Mutating a minibinder against an XRE family transcriptional regulator

The target was an XRE family transcriptional regulator from Hyphomicrobiales.

Target sequence: MSITGAQCRAARALVEWTREKLASNSGVDAVIIEEFERRITLPDQESCDTLQTALEKAGAVFIAENGGGIGVRLKLNRSEVRRIGVLENEGGIVGTDAVP

Starting binder: GPELERLVRFLEERLPNVERVRIEDPDRGSIDRVVRSDEALAKVARTLREAKRRFPGYDIEVLVMDDGENLNVRVTARRAQ

A model of the two together, with the target as the first chain:
Amino acid sequence: MSITGAQCRAARALVEWTREKLASNSGVDAVIIEEFERRITLPDQESCDTLQTALEKAGAVFIAENGGGIGVRLKLNRSEVRRIGVLENEGGIVGTDAVP
Amino acid sequence: GPELERLVRFLEERLPNVERVRIEDPDRGSIDRVVRSDEALAKVARTLREAKRRFPGYDIEVLVMDDGENLNVRVTARRAQ
């Protein structure tokens, strides 16, 4: 139940890291990261978990199981405000049956 | 209010291809868009960090969801308490 390559790529972009920066912060080789993100090779679970931990420390929040699908969230403030799930009542991003 | 409208306009000017903008109340708005690359997504992140500096009274949150074809991005701004 590790993050996917797509989630890794999105989280890395959101925290504005290069693959080299993620490699430096995680200890996972940048080539392995690239192949993971391009869905060429699935690294072992330990490597996936290590990448996830590094990205979480940088501020990414991974969404894996909830009905909102698979995604990544980033909070862009230093305040104590935590916004995980702030808009859960709206459902998805797509314009649906927008009630008032 | 006028501050939220300025923040939304700041984002619209710098984040091309905005698909949907919503001002839900005077203190909360959101922007939906689609990106196709991590470079574009990194630009979104840089723009939001700049927006946070210019509008420190707002908390900004971004949600990225992969639908198999595109990265669907929703930016939410809400006045900080």
């Amino acid at each position: 139940m590790s993050i996917t390559g797509a989630q890794c790529r999105a989280a890395r972009a959101l925290v504005e890291w290069t693959r080299e920066k993620l490699a430096s912060n995680s200890g996972v080789d940048a080539v392995i990261i690239e192949e993971f993100e391009r869905r060429i090779t699935l690294p072992d679970q330990e490597s996936c978990d290590t990448l996830q931990t590094a990205l979480e420390k940088a501020g990414a929040v991974f969404i894996a199981e909830n009905g909102g699908g698979i995604g990544v969230r980033l909070k862009l403030n230093r305040s104590e405000v935590r916004r995980i799930g702030v808009l859960e009542n709206e459902g998805g991003i797509v314009g649906t049956d927008a009630v008032p | 209010g006028p501050e939220l409208e300025r923040l939304v306009r700041f984002l619209e000017e710098r984040l091309p291809n905005v698909e949907r903008v919503r001002i839900e109340d005077p203190d909360r708005g959101s922007i939906d868009r689609v990106v196709r690359s991590d470079e574009a997504l990194a630009k979104v992140a840089r723009t939001l960090r700049e927006a946070k500096r210019r509008f420190p009274g707002y908390d900004i949150e971004v949600l990225v969801m992969d639908d198999g074809e595109n990265l669907n991005v929703r930016v939410t701004a809400r006045r900080a308490q």

None of these binders was made or assayed, so every structure and binding effect here is a prediction.

A quick pass on D32→Y predicted no real change in binding. Binder position 32, on strand 2, had no stable contact with the target as either residue, which probably explains the indifference. The starting binder remained the parent sequence, which only an improvement could replace.

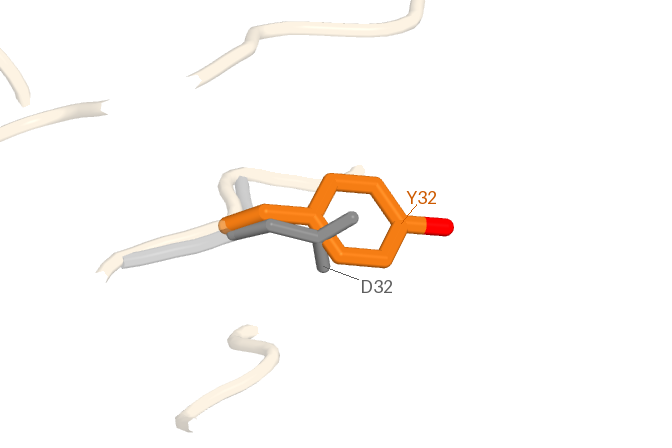
D32→Y, with the old binder overlaid on the new pose and no target residue near enough to draw; close-ups show old side chains in gray, new ones in orange and target residues in blue. The close-ups each come from a single predicted structure, whose polar contacts are dashed; only those that persist from model to model count as bonds in the text.

With R49→K + I60→P introduced, the binder was predicted to be neither tighter nor weaker. On helix 2, K49 kept the salt bridge to target E16 but lost arginine's contact with target L76 and its hydrogen bond to the backbone of target L14. On strand 3, proline, which has no amide hydrogen, gave up the backbone hydrogen bond to target L76. The pose shifted, and the contacts don't explain why these losses were tolerated.

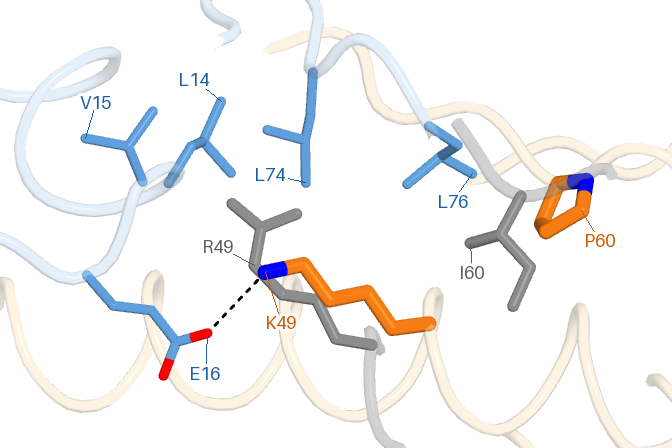
R49→K + I60→P near target L14, E16 and L76.

What A45→L + L63→Y did to predicted binding was leave it about as it was. The larger side chains reached further, L45 on helix 2 adding target E16 and Y63 on strand 3 adding target I63. However, the binder shifted and lost other helix 2 packing against target R9, A10 and E16, possibly cancelling any gain.

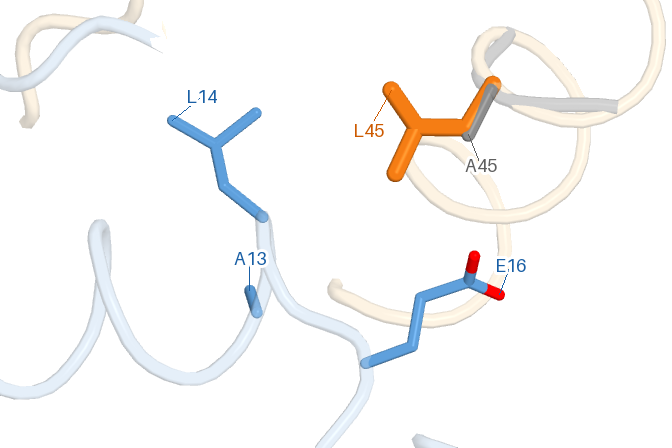
A45→L near target A13, L14 and E16, with the old binder overlaid on the new pose.

In the next step, R22→E + R78→E looked binding-neutral in the model. These binder positions, on strands 1 and 4, made no lasting target contact with either charge.

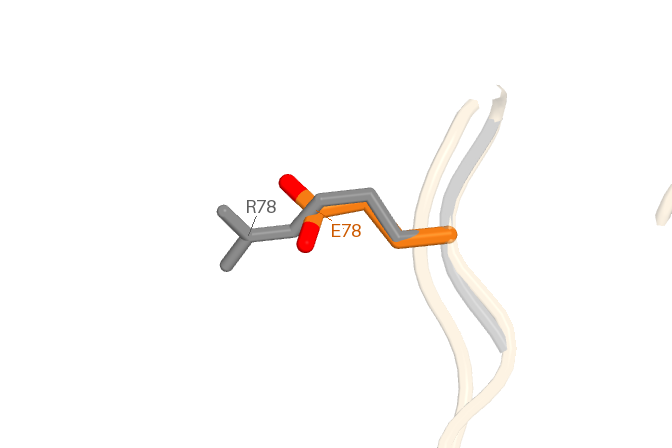
R78→E, with the old binder overlaid on the new pose and no target residue in range.

Once A45→L + V62→E went in, the binder was predicted to be weaker and could not be placed reliably. V62 on strand 3 had rested against target L14 and L74. Since L45 had been tolerated in another pairing, the likelier cause was a charge forced against those leucines.

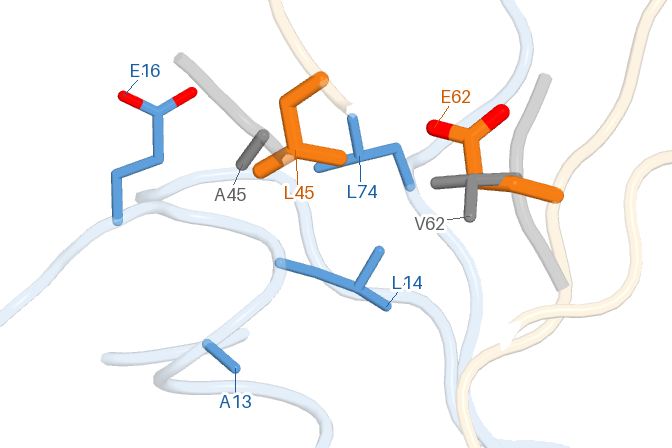
A45→L + V62→E near target A13, L14, E16 and L74.

The predicted effect of E24→K + V64→Y was to weaken binding, again without a trustworthy pose. E24 on strand 1 had no stable target contact, whereas V64 on strand 3 had touched target L14 and paired with the backbone of target V72. Tyrosine may have been too bulky there, though the mutations weren't separated.

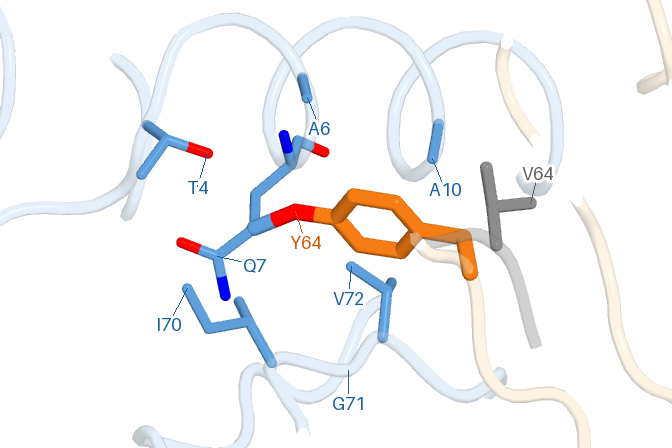
V64→Y near target Q7, A10, I70 and V72.

On a quick pass, D38→E + A42→L seemed to help modelled binding, and this became the parent sequence. Both lay on helix 2. E38 preserved the salt bridges to target R9 and R12, while L42 settled against target E16, which alanine had only grazed. The longer acid, the added packing or both could have been responsible.

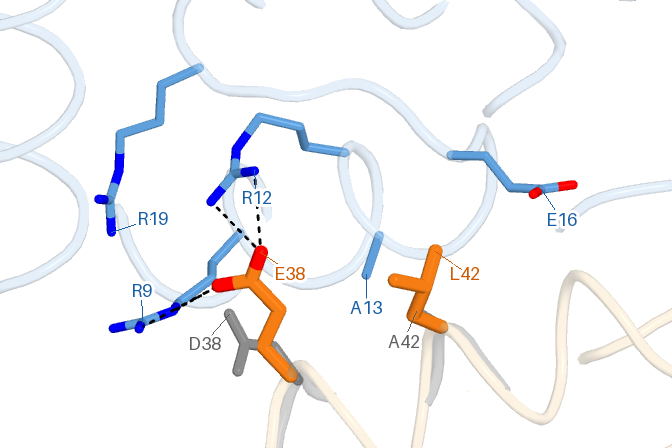
D38→E + A42→L near target R9, R12, A13 and E16, with the old binder overlaid on the new pose.

After V64→A, the binder was expected to hold about as tightly as before. Alanine lost the side-chain contact with target L14 but kept the backbone hydrogen bond to target V72, suggesting that valine's packing was dispensable. The parent sequence kept V64.

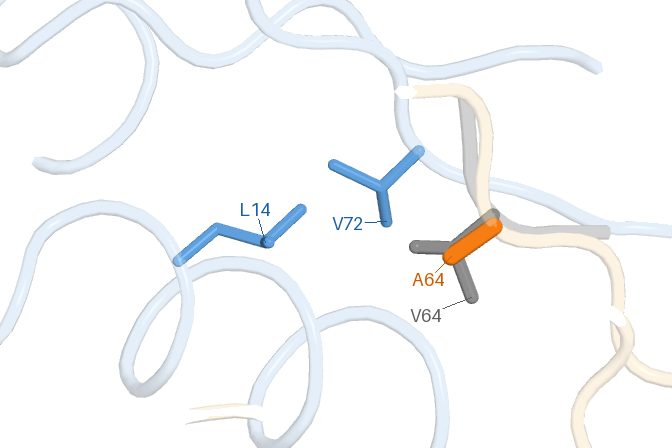
V64→A beside target L14 and V72.

What R49→V did to predicted binding was weaken it sharply, leaving no reliable pose. Arginine had bridged to target E16 and hydrogen-bonded to the backbone of target L14. Valine's side chain can do neither, and the earlier tolerance of lysine suggested that a long, positive residue was what mattered.

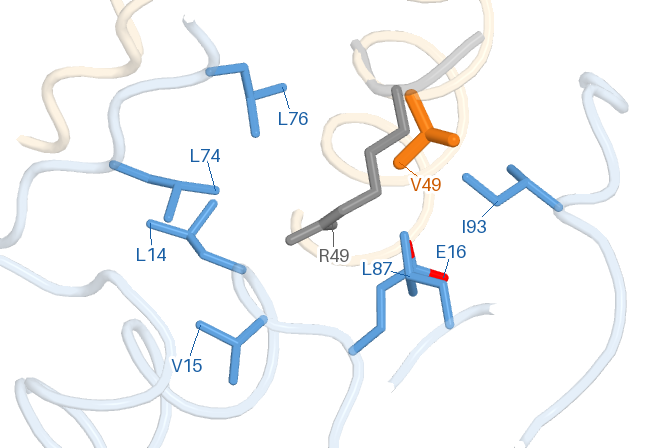
R49→V overlaid on the parent's pose, near target L14, E16 and L76.

A pass on V64→F predicted a large loss of binding. The ring reached target A10, L14 and V72, but the backbone hydrogen bond to that valine disappeared. The pose moved, taking binder L41 off target L14 and binder L42 and R46 off target E16. The extra bulk apparently pried the interface out of position.

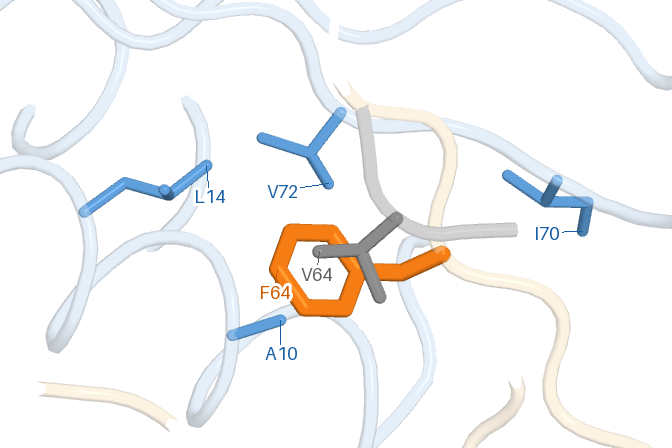
V64→F among target A10, L14, I70 and V72.

Once L63→D was introduced, the binder became tighter in the prediction, and the mutation joined the parent sequence. Aspartate kept leucine's contact with target I63 and added a salt bridge to target R73. Binder E61 already paired with that arginine, so a second acid plausibly improved the charge match.

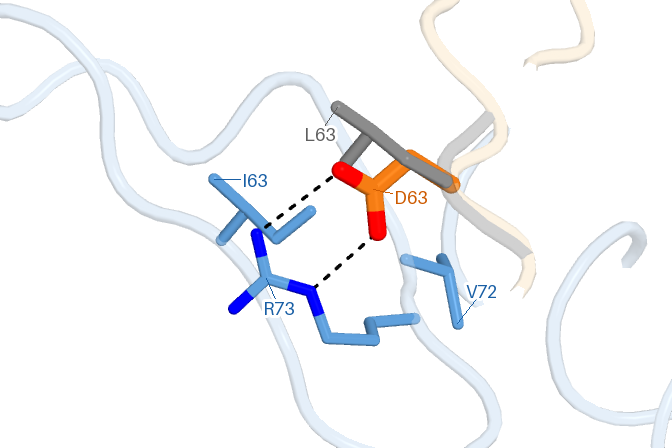
L63→D beside target I63, V72 and R73.

The computed effect of R49→V + M65→W was much weaker binding, with no dependable pose. M65 on strand 3 had lain against target I63, I70 and G71. Losing R49 and its bridge to target E16 had already been very costly alone, so this step said little about tryptophan.

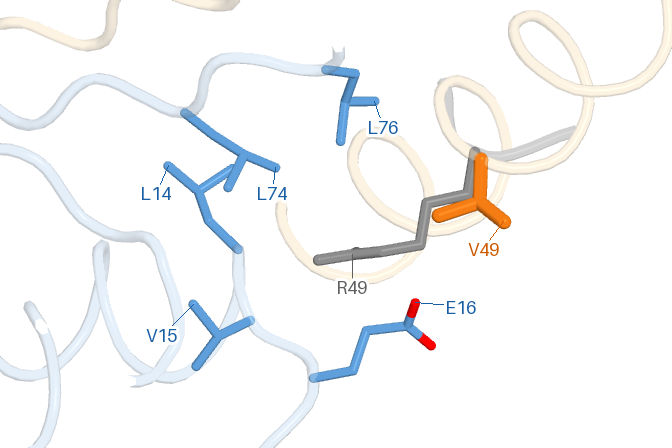
R49→V overlaid on the parent's pose, beside target L14, V15 and E16.

P56→Y came out binding-neutral in the model. Tyrosine reached from a binder loop to target R78, where proline had made no lasting contact, but that peripheral touch seemed to be worth little. It wasn't kept.

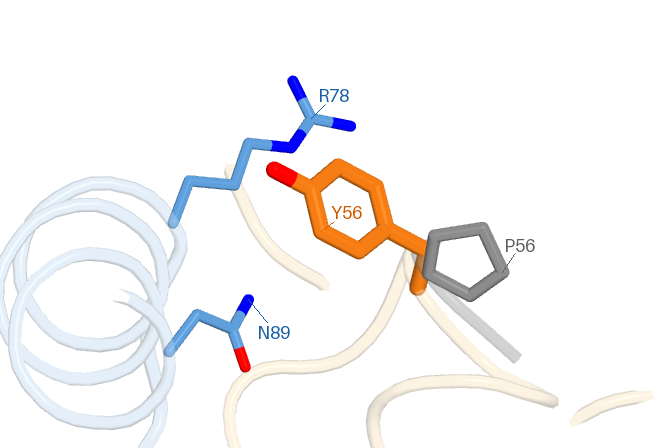
P56→Y near target R78 and N89.

With P56→Q + V64→M in place, the binder was predicted to be far weaker. Q56 only brushed target R78. M64 kept its backbone bond to target V72 and reached target A10, but binder L41 lost its hold on target A10 and L14. As with phenylalanine, crowding at 64 was the likely problem, though it wasn't isolated here.

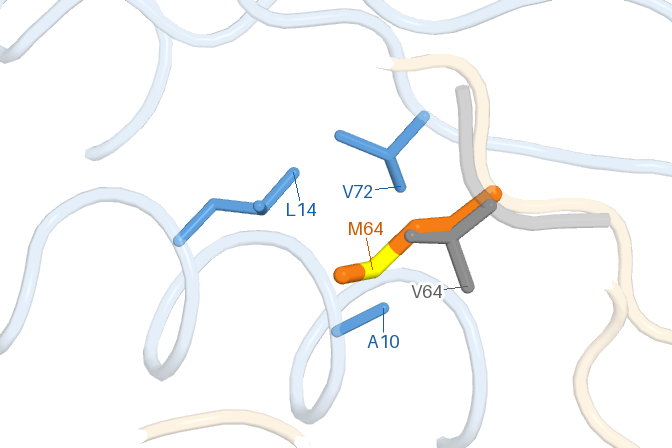
V64→M beside target A10, L14 and V72.

What K52→Q + E61→D did to modelled binding was weaken it. Q52 on helix 2 stayed on target L76 while trading target N77 for V81. On strand 3, the shorter D61 still touched target K75 but lost the salt bridge to target R73. That lost reach was a plausible cause, although either mutation could have contributed.

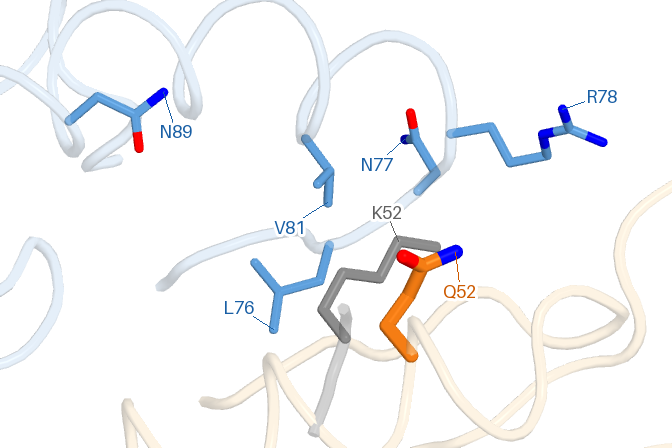
K52→Q near target L76, N77 and V81.

A quick look at E38→Y predicted that it hurt binding. Tyrosine lay against target R9, R12 and A13, and hydrogen-bonded to target R12 and the backbone of target W17. These contacts apparently couldn't replace glutamate's salt bridges to the arginines.

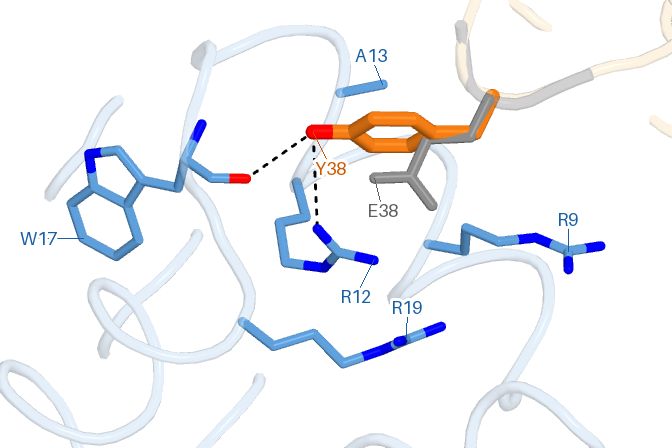
E38→Y among target R9, R12, A13 and W17.

Once V64→A + D66→I went in, the binder was predicted to be tighter, and both mutations were carried forward. I66 on strand 3 gave up a salt bridge to target R39 and nestled against target A6, Q7 and I70. A64 let go of target L14, and both positions kept their backbone hydrogen bonds. Because V64→A alone had been neutral in an earlier parent sequence, the gain probably came from isoleucine's packing, perhaps helped by the smaller neighbor.

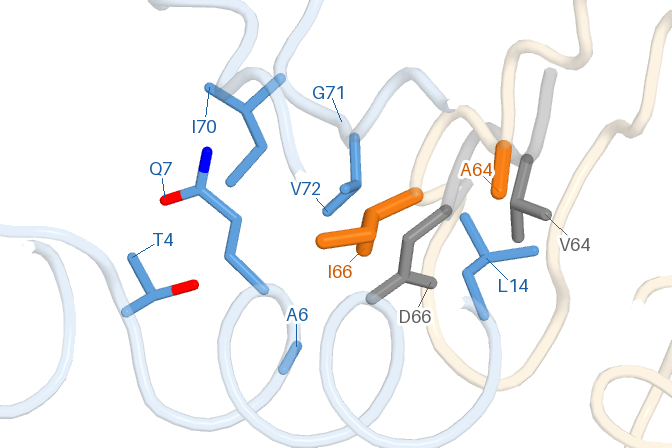
V64→A + D66→I near target A6, Q7, L14, I70 and V72.

The expected effect of V62→A + D63→G was to weaken binding, so the pair was dropped. A62 kept its backbone bond to target L74 but lost the packing against it, while G63 lost the salt bridge to target R73. Glycine may also have loosened the strand, and these costs couldn't be separated.

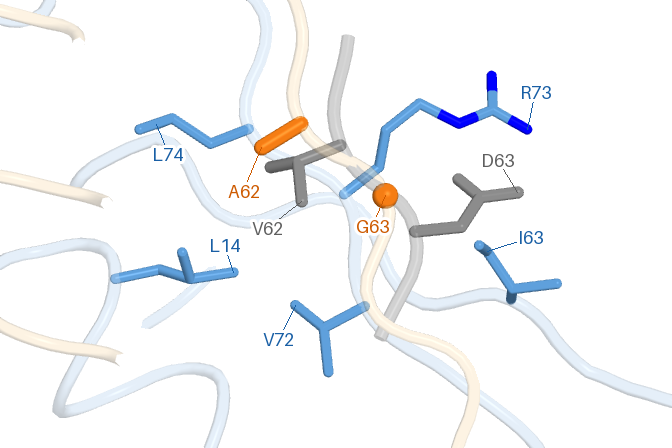
V62→A + D63→G near target L14, R73 and L74.

The best design overall carried D38→E + A42→L + L63→D + V64→A + D66→I. It had a confidently modelled interface and was predicted to bind far better than the start.

Best binder: GPELERLVRFLEERLPNVERVRIEDPDRGSIDRVVRSEEALLKVARTLREAKRRFPGYDIEVDAMIDGENLNVRVTARRAQ

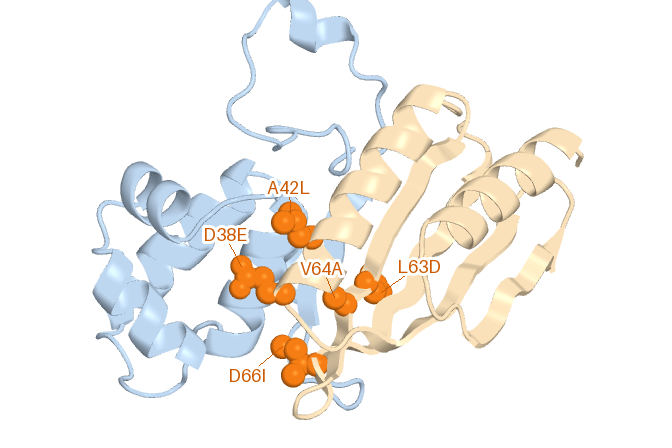
The whole final complex, with the target pale blue, the binder pale orange and side chains that differ from the start as orange spheres.

For this target, the predictions favored a binder that paired strand 3 with the backbone of target I70, V72, L74 and L76, while helix 2 laid L41 and A45 against target L14. On that helix, they favored an acid at 38 for target R9 and R12, and a long, positive side chain at 49 for target E16. Leucine at 42, also facing target E16, did well together with glutamate at 38.

Along the binder's strand, the preferred pattern was glutamate at 61 and aspartate at 63 for target R73, a hydrophobic valine at 62 against target L74, a small residue at 64, and isoleucine at 66 against target A6, Q7 and I70. The predictions argued most strongly against bulk at 64 and valine at 49, and also against trading the acid at 38 for an aromatic ring. With less certainty, since the mutations came in pairs, they discouraged a charge at 62 and trimming away the side-chain contacts at 61 to 63.